# A nanobody against the NlpC/P60 domain of Haemophilus influenzae

The surface covered by this nanobody ran from the target's N-terminal tail and first helix across to the end of another helix and the loop after it, mixing exposed hydrophobic groups with charged side chains. The target was the NlpC/P60 domain of the probable endopeptidase NlpC homolog from Haemophilus influenzae. All structures and outcomes here were computed, and no binding was measured.

Target: LMGDKALASVYNEWVGTRYRMGGTTKRGIDCSAFMQTTFSEVFGIELPRSTAEQRHLGRKINKSELKKGDLVFFRKNNHVGVYIGNNQFMHASTGQGVTISSLDEKYWARTYTQSRRIM

Starting nanobody, numbered sequentially: AVQLQASGGGFVQPGGSLRLSCAASGFTKSLFRIGWFRQAPGKEREFVSYIILSTGSTYYEDSVKGRFTISRDNSKNTVYLQMNSLRAEDTATYYCAAQIRRGFGEPGTDYWGQGTQVTVSS

Computed backbone of the complex, before any changes:
């Protein structure tokens, strides 16, 4: 609950930022770098740089037990976002840039890999 | 030793103002945020406000938005809560709390100061 306003603030600041592999700035950012930015600003937690490192953090969480702040992974652990409640997650999308997407959407449901809780 | 020193509580009539201060000392790691919680007798402790120290971003519980302003002193590890238009329901013990920045996998630790009493009554 304390993180709700901060998650919204990060989204409002970054929404629409283009995806760029290896990017870390408003000129372009990739999915794992956006998780670094989000967790640093919302939770004060410094995540490792790559999705490959992030996919091993914390403990595995069943999809039915997701809570705000859990990491969600897609496309065989090659894409990452953060769960924000209501079956939605915030991420830097390759096609849409920084956006909110639904776990119920066919593409994301089909490509879902795992979830992790690091808090 | 890590300390959060809260001060500025007191008695005030409805519509009045008070300014709370929270001074942080003894921290060896970077502070992430400092904020205020309050607890009235018989009620659960509730969030009031916090500020992110690196960015200055502020966050408020809905019932205090527009009446309370949290701020930081650029030269100190000190945070203030300016409370205006006080109401009877603001009566509570106010607690300062802080969190440090941490790496992934490190346990989170909440640091709490001693409370300061705010009483709003005719």
């Amino acid at each position: 609950l304390m993180g709700d306003k901060a998650l919204a603030s990060v989204y409002n600041e970054w929404v629409g930022t283009r995806y760029r592999m290896g990017g870390t700035t408003k000129r372009g950012i990739d999915c794992s770098a956006f998780m670094q930015t989000t967790f640093s600003e919302v939770f004060g937690i410094e995540l490792p740089r790559s999705t490959a490192e992030q996919r091993h953090l914390g403990r595995k969480i069943n999809k039915s037990e997701l809570k705000k702040g859990d990491l969600v992974f897609f496309r065989k652990n090659n894409h990452v976002g953060v769960y924000i409640g209501n079956n939605q997650f915030m991420h830097a999308s390759t096609g849409q840039g920084v956006t909110i997407s639904s776990l119920d959407e066919k593409y994301w449901a089909r490509t879902y890999t795992q979830s992790r809780r690091i808090m | 030793a890590v300390q959060l020193q809260a001060s500025g509580g007191g008695f005030v009539q409805p519509g009045g103002s008070l300014r709370l201060s929270c001074a942080a000392s003894g921290f060896t790691k970077s502070l992430f945020r400092i904020g205020w919680f309050r607890q009235a007798p018989g009620k659960e402790r509730e969030f009031v406000s916090y500020i992110i120290l690196s960015t200055g971003s502020t966050y408020y519980e809905d019932s205090v938005k527009g009446r309370f302003t949290i701020s930081r002193d650029n030269s100190k590890n000190t945070v203030y809560l300016q409370m205006n238009s006080l109401r009877a329901e603001d009566t509570a013990t106010y607690y300062c709390a802080a969190q440090i920045r941490r790496g992934f996998g490190e346990p989170g630790t909440d640091y709490w100061g001693q409370g300061t009493q705010v009483t709003v009554s005719s």

At the outset, binder F32 lay against target residues E41 to G44, while binder F37, F47 and Y50 gathered around target M2. In CDR3, R101 engaged target S40 and E46, and the R102 backbone paired with target G44 and E46. Every edit below was made in the binder, and each mutant was compared with the working design, the best up to that point.

## 1. F104Y + G108P

Predicted affinity rose with F104Y + G108P, and both edits were kept. Binder Y104 still touched target P48 and L57 but exchanged target L47 for I118, and CDR2 gained hydrogen bonds to target E41. Binder P108 made no stable contact, though it may have stiffened CDR3.

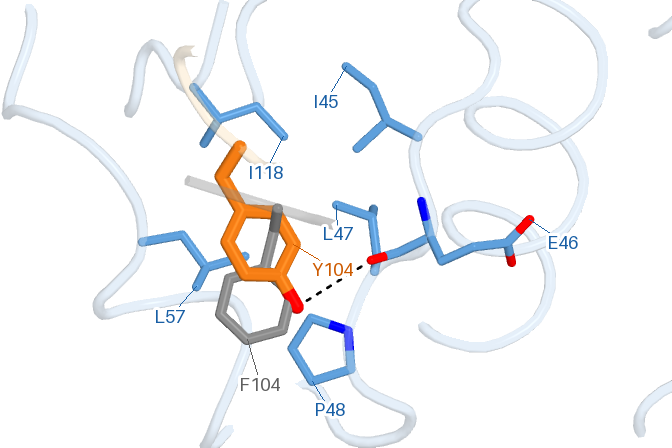
F104Y, with the old side chain gray, the new one orange, and target residues including P48, L57 and I118 blue. The close-ups each come from a single predicted structure, whose polar contacts are dashed; the description keeps to bonds found in a majority of the models.

## 2. L31I + I100L + G103R

L31I + I100L + G103R slightly strengthened the modelled interaction and became the working design. Only R103 touched the target, resting on E46, a plausible partner for arginine. Binder R102 and Y104 gained backbone hydrogen bonds to that glutamate, perhaps offsetting bonds lost by CDR2.

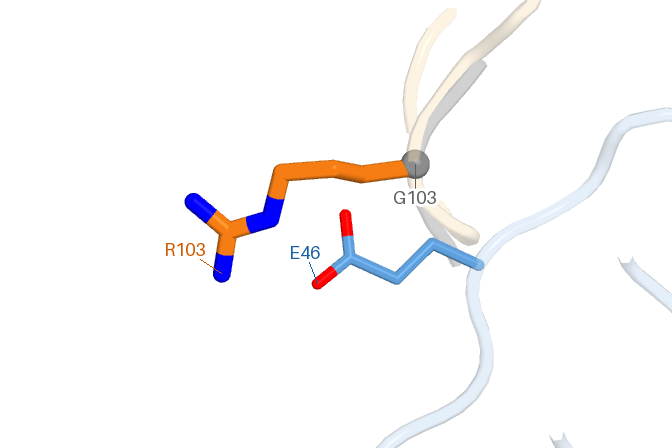
G103R beside target E46, with the old binder laid onto the new pose.

## 3. S54R + S57T

S54R + S57T was predicted to stabilize the complex and was carried forward. Unlike the serine it replaced, R54 reached target E41 and formed a salt bridge. Binder T57, a methyl group larger than serine, settled against target K5, which also gained hydrogen bonds from binder T58 and Y59. Either edit could have been responsible.

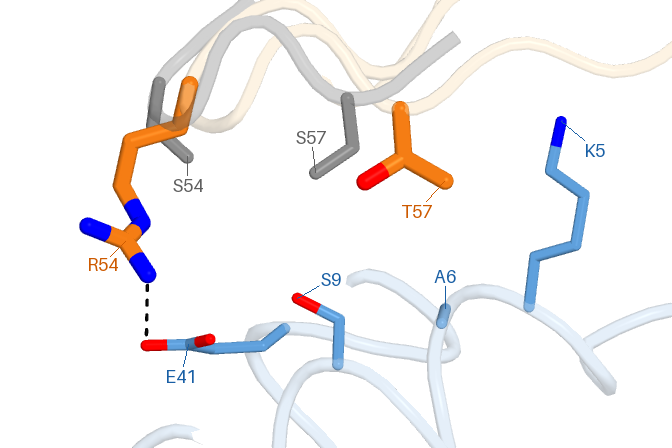
S54R and S57T with target K5, A6, S9 and E41.

## 4. Y50V + T55N + Y104R

With Y50V + T55N + Y104R, predicted affinity fell sharply, and the mutant was dropped. No reliable pose emerged to explain why. Binder Y104 had rested on target L47, L57 and I118, a hydrophobic patch that may tolerate charge poorly, but the other edits could also have mattered.

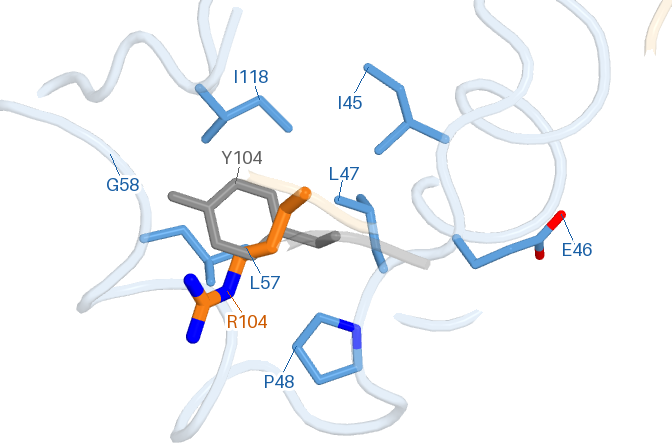
Y104R with target residues including L47, L57 and I118.

## 5. T55S + P107E + D110E

T55S + P107E + D110E left predicted affinity about level and was not kept. Serine grazed target E41 just as threonine had, and neither CDR3 position held a contact before or after.

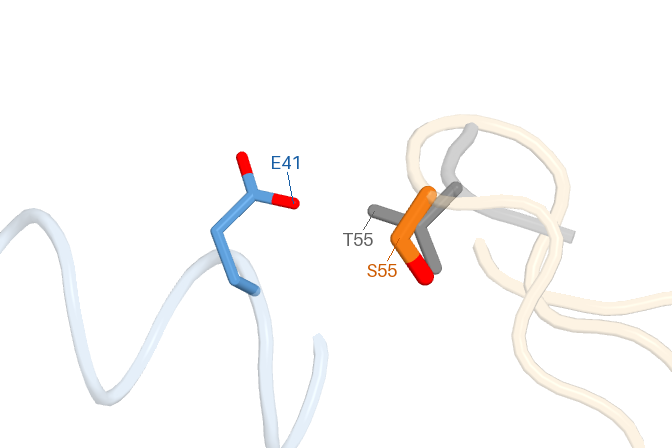
T55S beside target E41.

## 6. K29F + R33N

The modelled interaction hardly changed with K29F + R33N, so the working design stood. Binder position 29 stayed off the interface, and N33 gave up arginine's glancing contact with target M2, against which binder F47 and Y59 now packed.

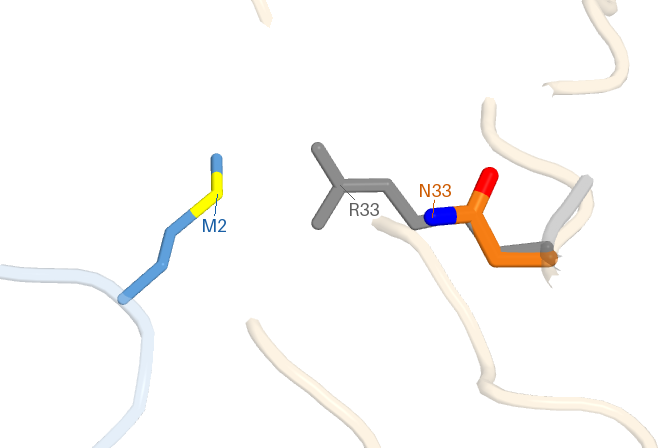
R33N near target M2.

## 7. R33G + Y50F + Q99R

R33G + Y50F + Q99R raised predicted affinity and was adopted. None of the new residues held a target contact. Binder F47 and Y59 closed onto target M2, but they had also done so in mutant 6 without benefit, so the contacts left this gain unexplained.

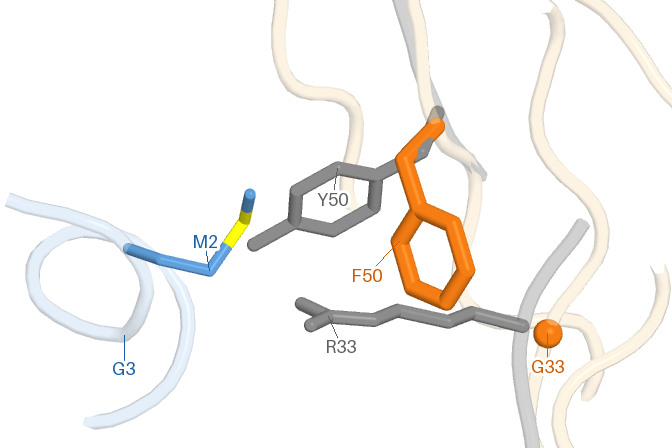
Y50F and R33G with target M2 and G3.

## 8. G33R + L100I + T109K

G33R + L100I + T109K weakened the modelled interaction and was discarded. Of the new residues, only I100 even brushed the target, at G44. Binder T58, Y59 and R103 lost contacts with target K5, G3 and E46, respectively, suggesting an indirect effect on how the loops sat.

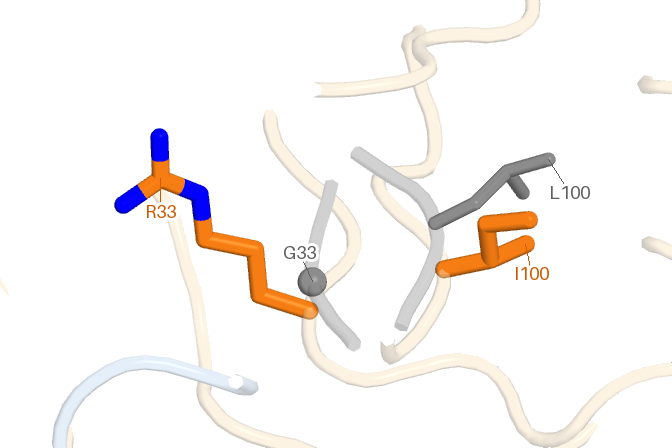
L100I and G33R, with no target residue close enough to draw.

## 9. I34V + T57N + T109K

Predicted affinity fell with I34V + T57N + T109K, which was set aside. Only position 57 touched the target, where asparagine gained a hydrogen bond to S9 but lost threonine's packing on K5. Binder T58 and Y59 each lost a hydrogen bond too, so the longer polar side chain may have unsettled its neighbours.

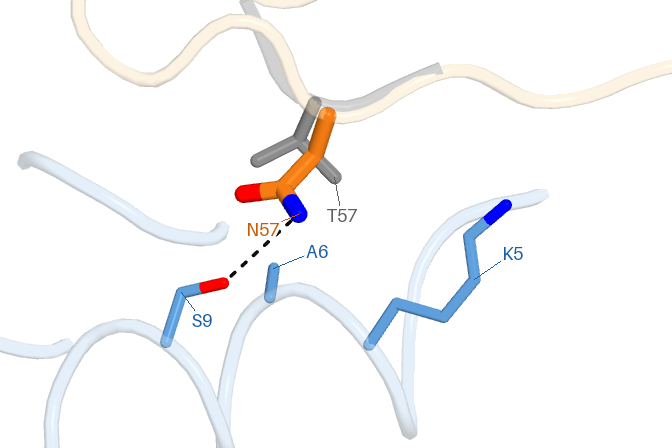
T57N with target K5, A6 and S9.

## 10. Y59V + Y104I

Y59V + Y104I was predicted to destabilize the complex severely and was rejected. Binder Y59 had packed against target M2 and K5 and hydrogen-bonded to the target backbone at G3 and A6. Valine, short and without a hydroxyl, kept only M2. Binder I104 lost the bond to target G58 but still covered target L57 and I118, making Y59V the likelier cause.

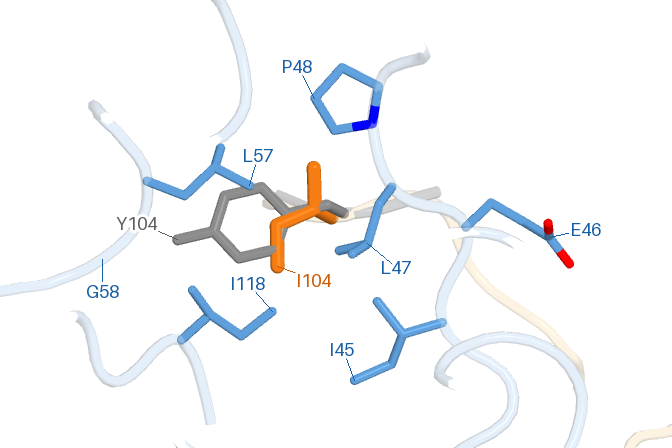
Y104I with target residues including I45, L57, G58 and I118.

## 11. R54N + T55S + T109K

R54N + T55S + T109K made little difference to predicted affinity and was not adopted. Binder N54 replaced the salt bridge to target E41 with a hydrogen bond, while the other edited residues made no lasting contact. A neutral polar partner for that glutamate apparently sufficed.

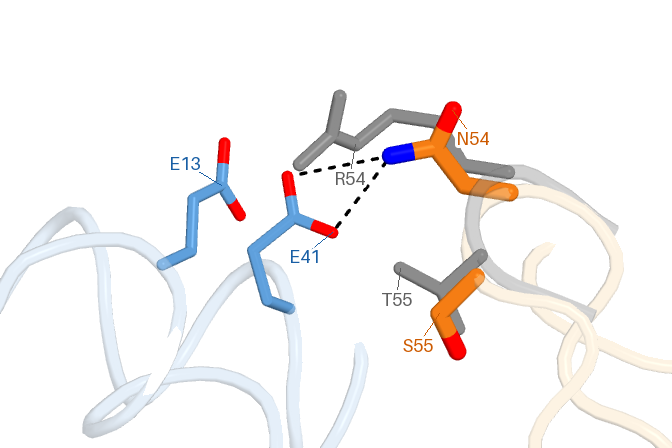
R54N and T55S with target E13 and E41.

## 12. L53I + T57R

The modelled interaction became far weaker with L53I + T57R, and neither edit was kept. Binder I53 stayed clear, while R57 left target K5 and A6 to reach target S9 and E13. Its new salt bridge to E13 apparently could not repay the loss of binder T58's bonds to target K5 and binder R54's bridge to target E41.

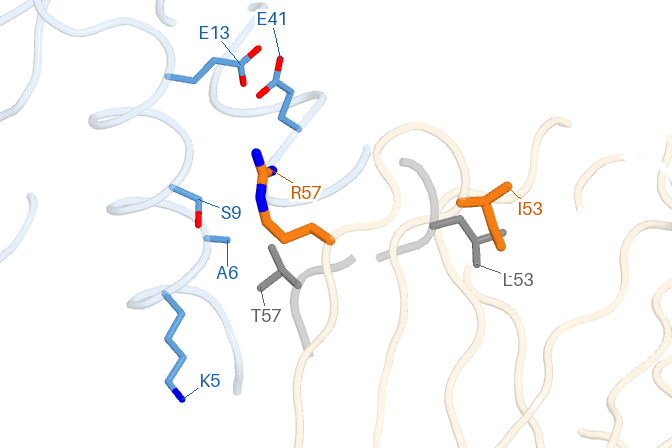
T57R and L53I with target K5, A6, S9, E13 and E41.

## 13. I52N + R54Y

I52N + R54Y lowered predicted affinity, leaving the working design in place. Binder N52 gained a hydrogen bond to the backbone of target E41, but Y54 only skimmed the glutamate that arginine had paired with. Binder Y59 also lost contacts with target K5 and A6, which may have added to the cost.

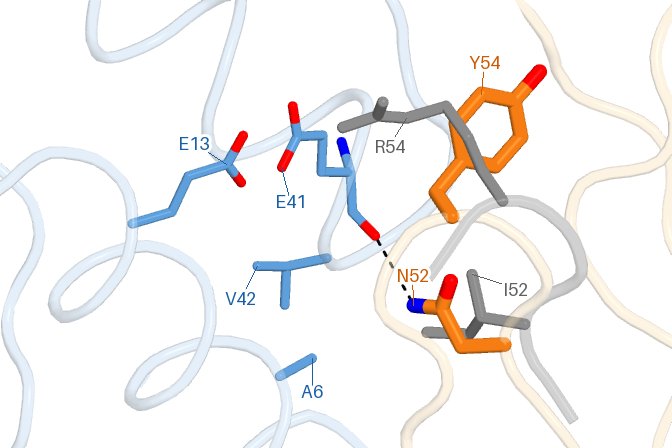
I52N and R54Y with target A6, E13, E41 and V42.

## 14. T58E + R102F

T58E + R102F was predicted to destabilize the complex and was dropped. Binder F102 preserved arginine's backbone pairing with target G44 and E46 and its packing on target I45. Binder E58, despite its complementary charge, lost threonine's hydrogen bonds to target K5, making it the more probable cause.

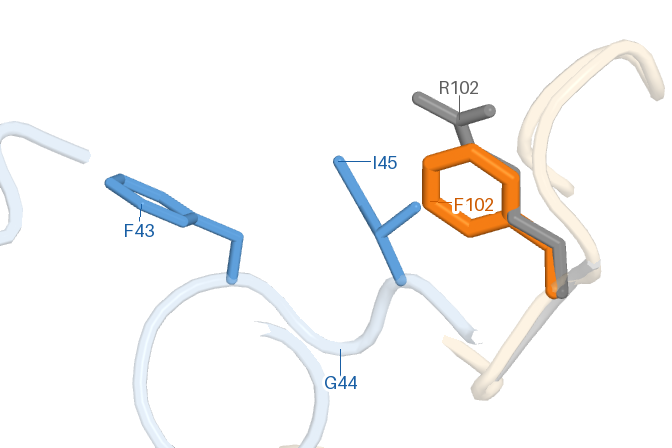
R102F with target F43, G44 and I45.

## 15. R54K + Y104S

With R54K + Y104S, predicted affinity fell slightly, and the edits were not retained. Binder K54 lost the salt bridge to target E41. Binder S104 lost target I118 and G58 but kept its contact with target L57 and its backbone bond to target E46, perhaps limiting the damage.

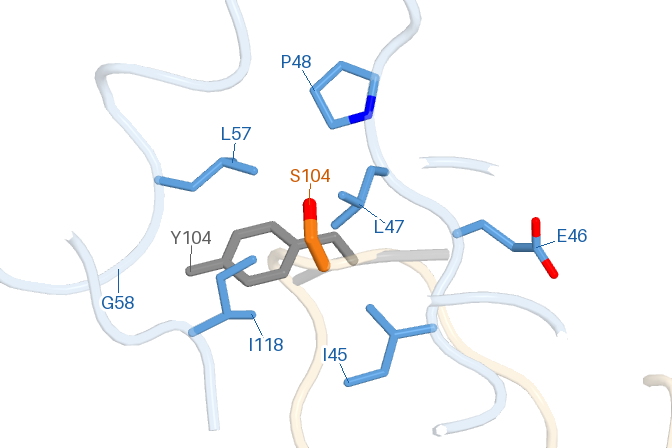
Y104S with target residues including E46, L57, G58 and I118.

## 16. F32L + I52K

F32L + I52K greatly weakened the modelled interaction and was rejected. The binder's F32 ring had spanned target V42, F43 and G44, whereas leucine touched only target E41. Binder K52 formed a salt bridge to that glutamate, but CDR2 lost contacts with target K5. Either the missing ring or displacement by lysine could have been to blame.

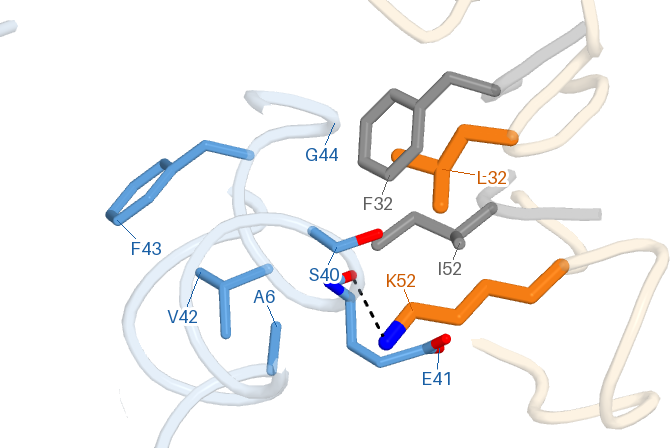
F32L and I52K with target A6 and S40 to G44.

## What the predictions favor

The best design was mutant 7, with a confidently modelled interface and a predicted affinity far above that of the start. It carried L31I + R33G + Y50F + S54R + S57T + Q99R + I100L + G103R + F104Y + G108P.

Final nanobody: AVQLQASGGGFVQPGGSLRLSCAASGFTKSIFGIGWFRQAPGKEREFVSFIILRTGTTYYEDSVKGRFTISRDNSKNTVYLQMNSLRAEDTATYYCAARLRRRYGEPPTDYWGQGTQVTVSS

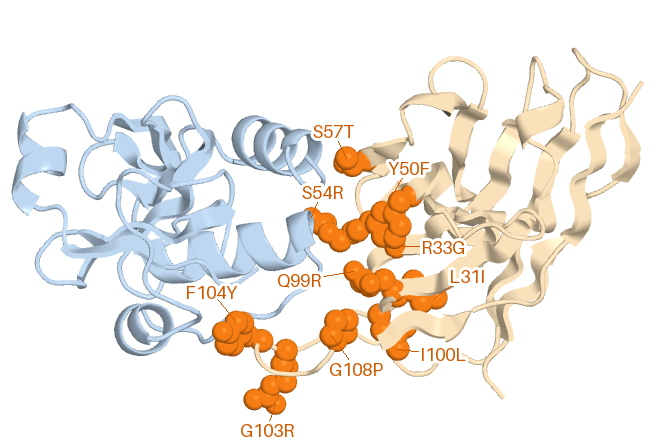
The final complex, with the target pale blue, the binder pale orange and side chains that differ from the start as orange spheres.

Because edits always came in groups, the preferences at single positions were inferred. At the target's N-terminus, the predictions favored binder F47 and Y59 around target M2, with compact threonines at binder 57 and 58 holding target K5. At the helix end, they favored an aromatic ring at binder 32 over target V42 to G44, arginine or asparagine at binder 54 for target E41, and the unvaried binder R101 on target S40.

Along the target loop, the favored arrangement was backbone pairing through binder 102 and 104, with R103 against target E46 and Y104 over target L57 and I118, although a mutant with serine at 104 lost little. The changes to avoid appeared to be lengthening binder 57 or 58, putting polar residues at 52, and removing the rings at 32 or 59. Mutants that gained a salt bridge while giving up the hold on target K5 fell in predicted affinity.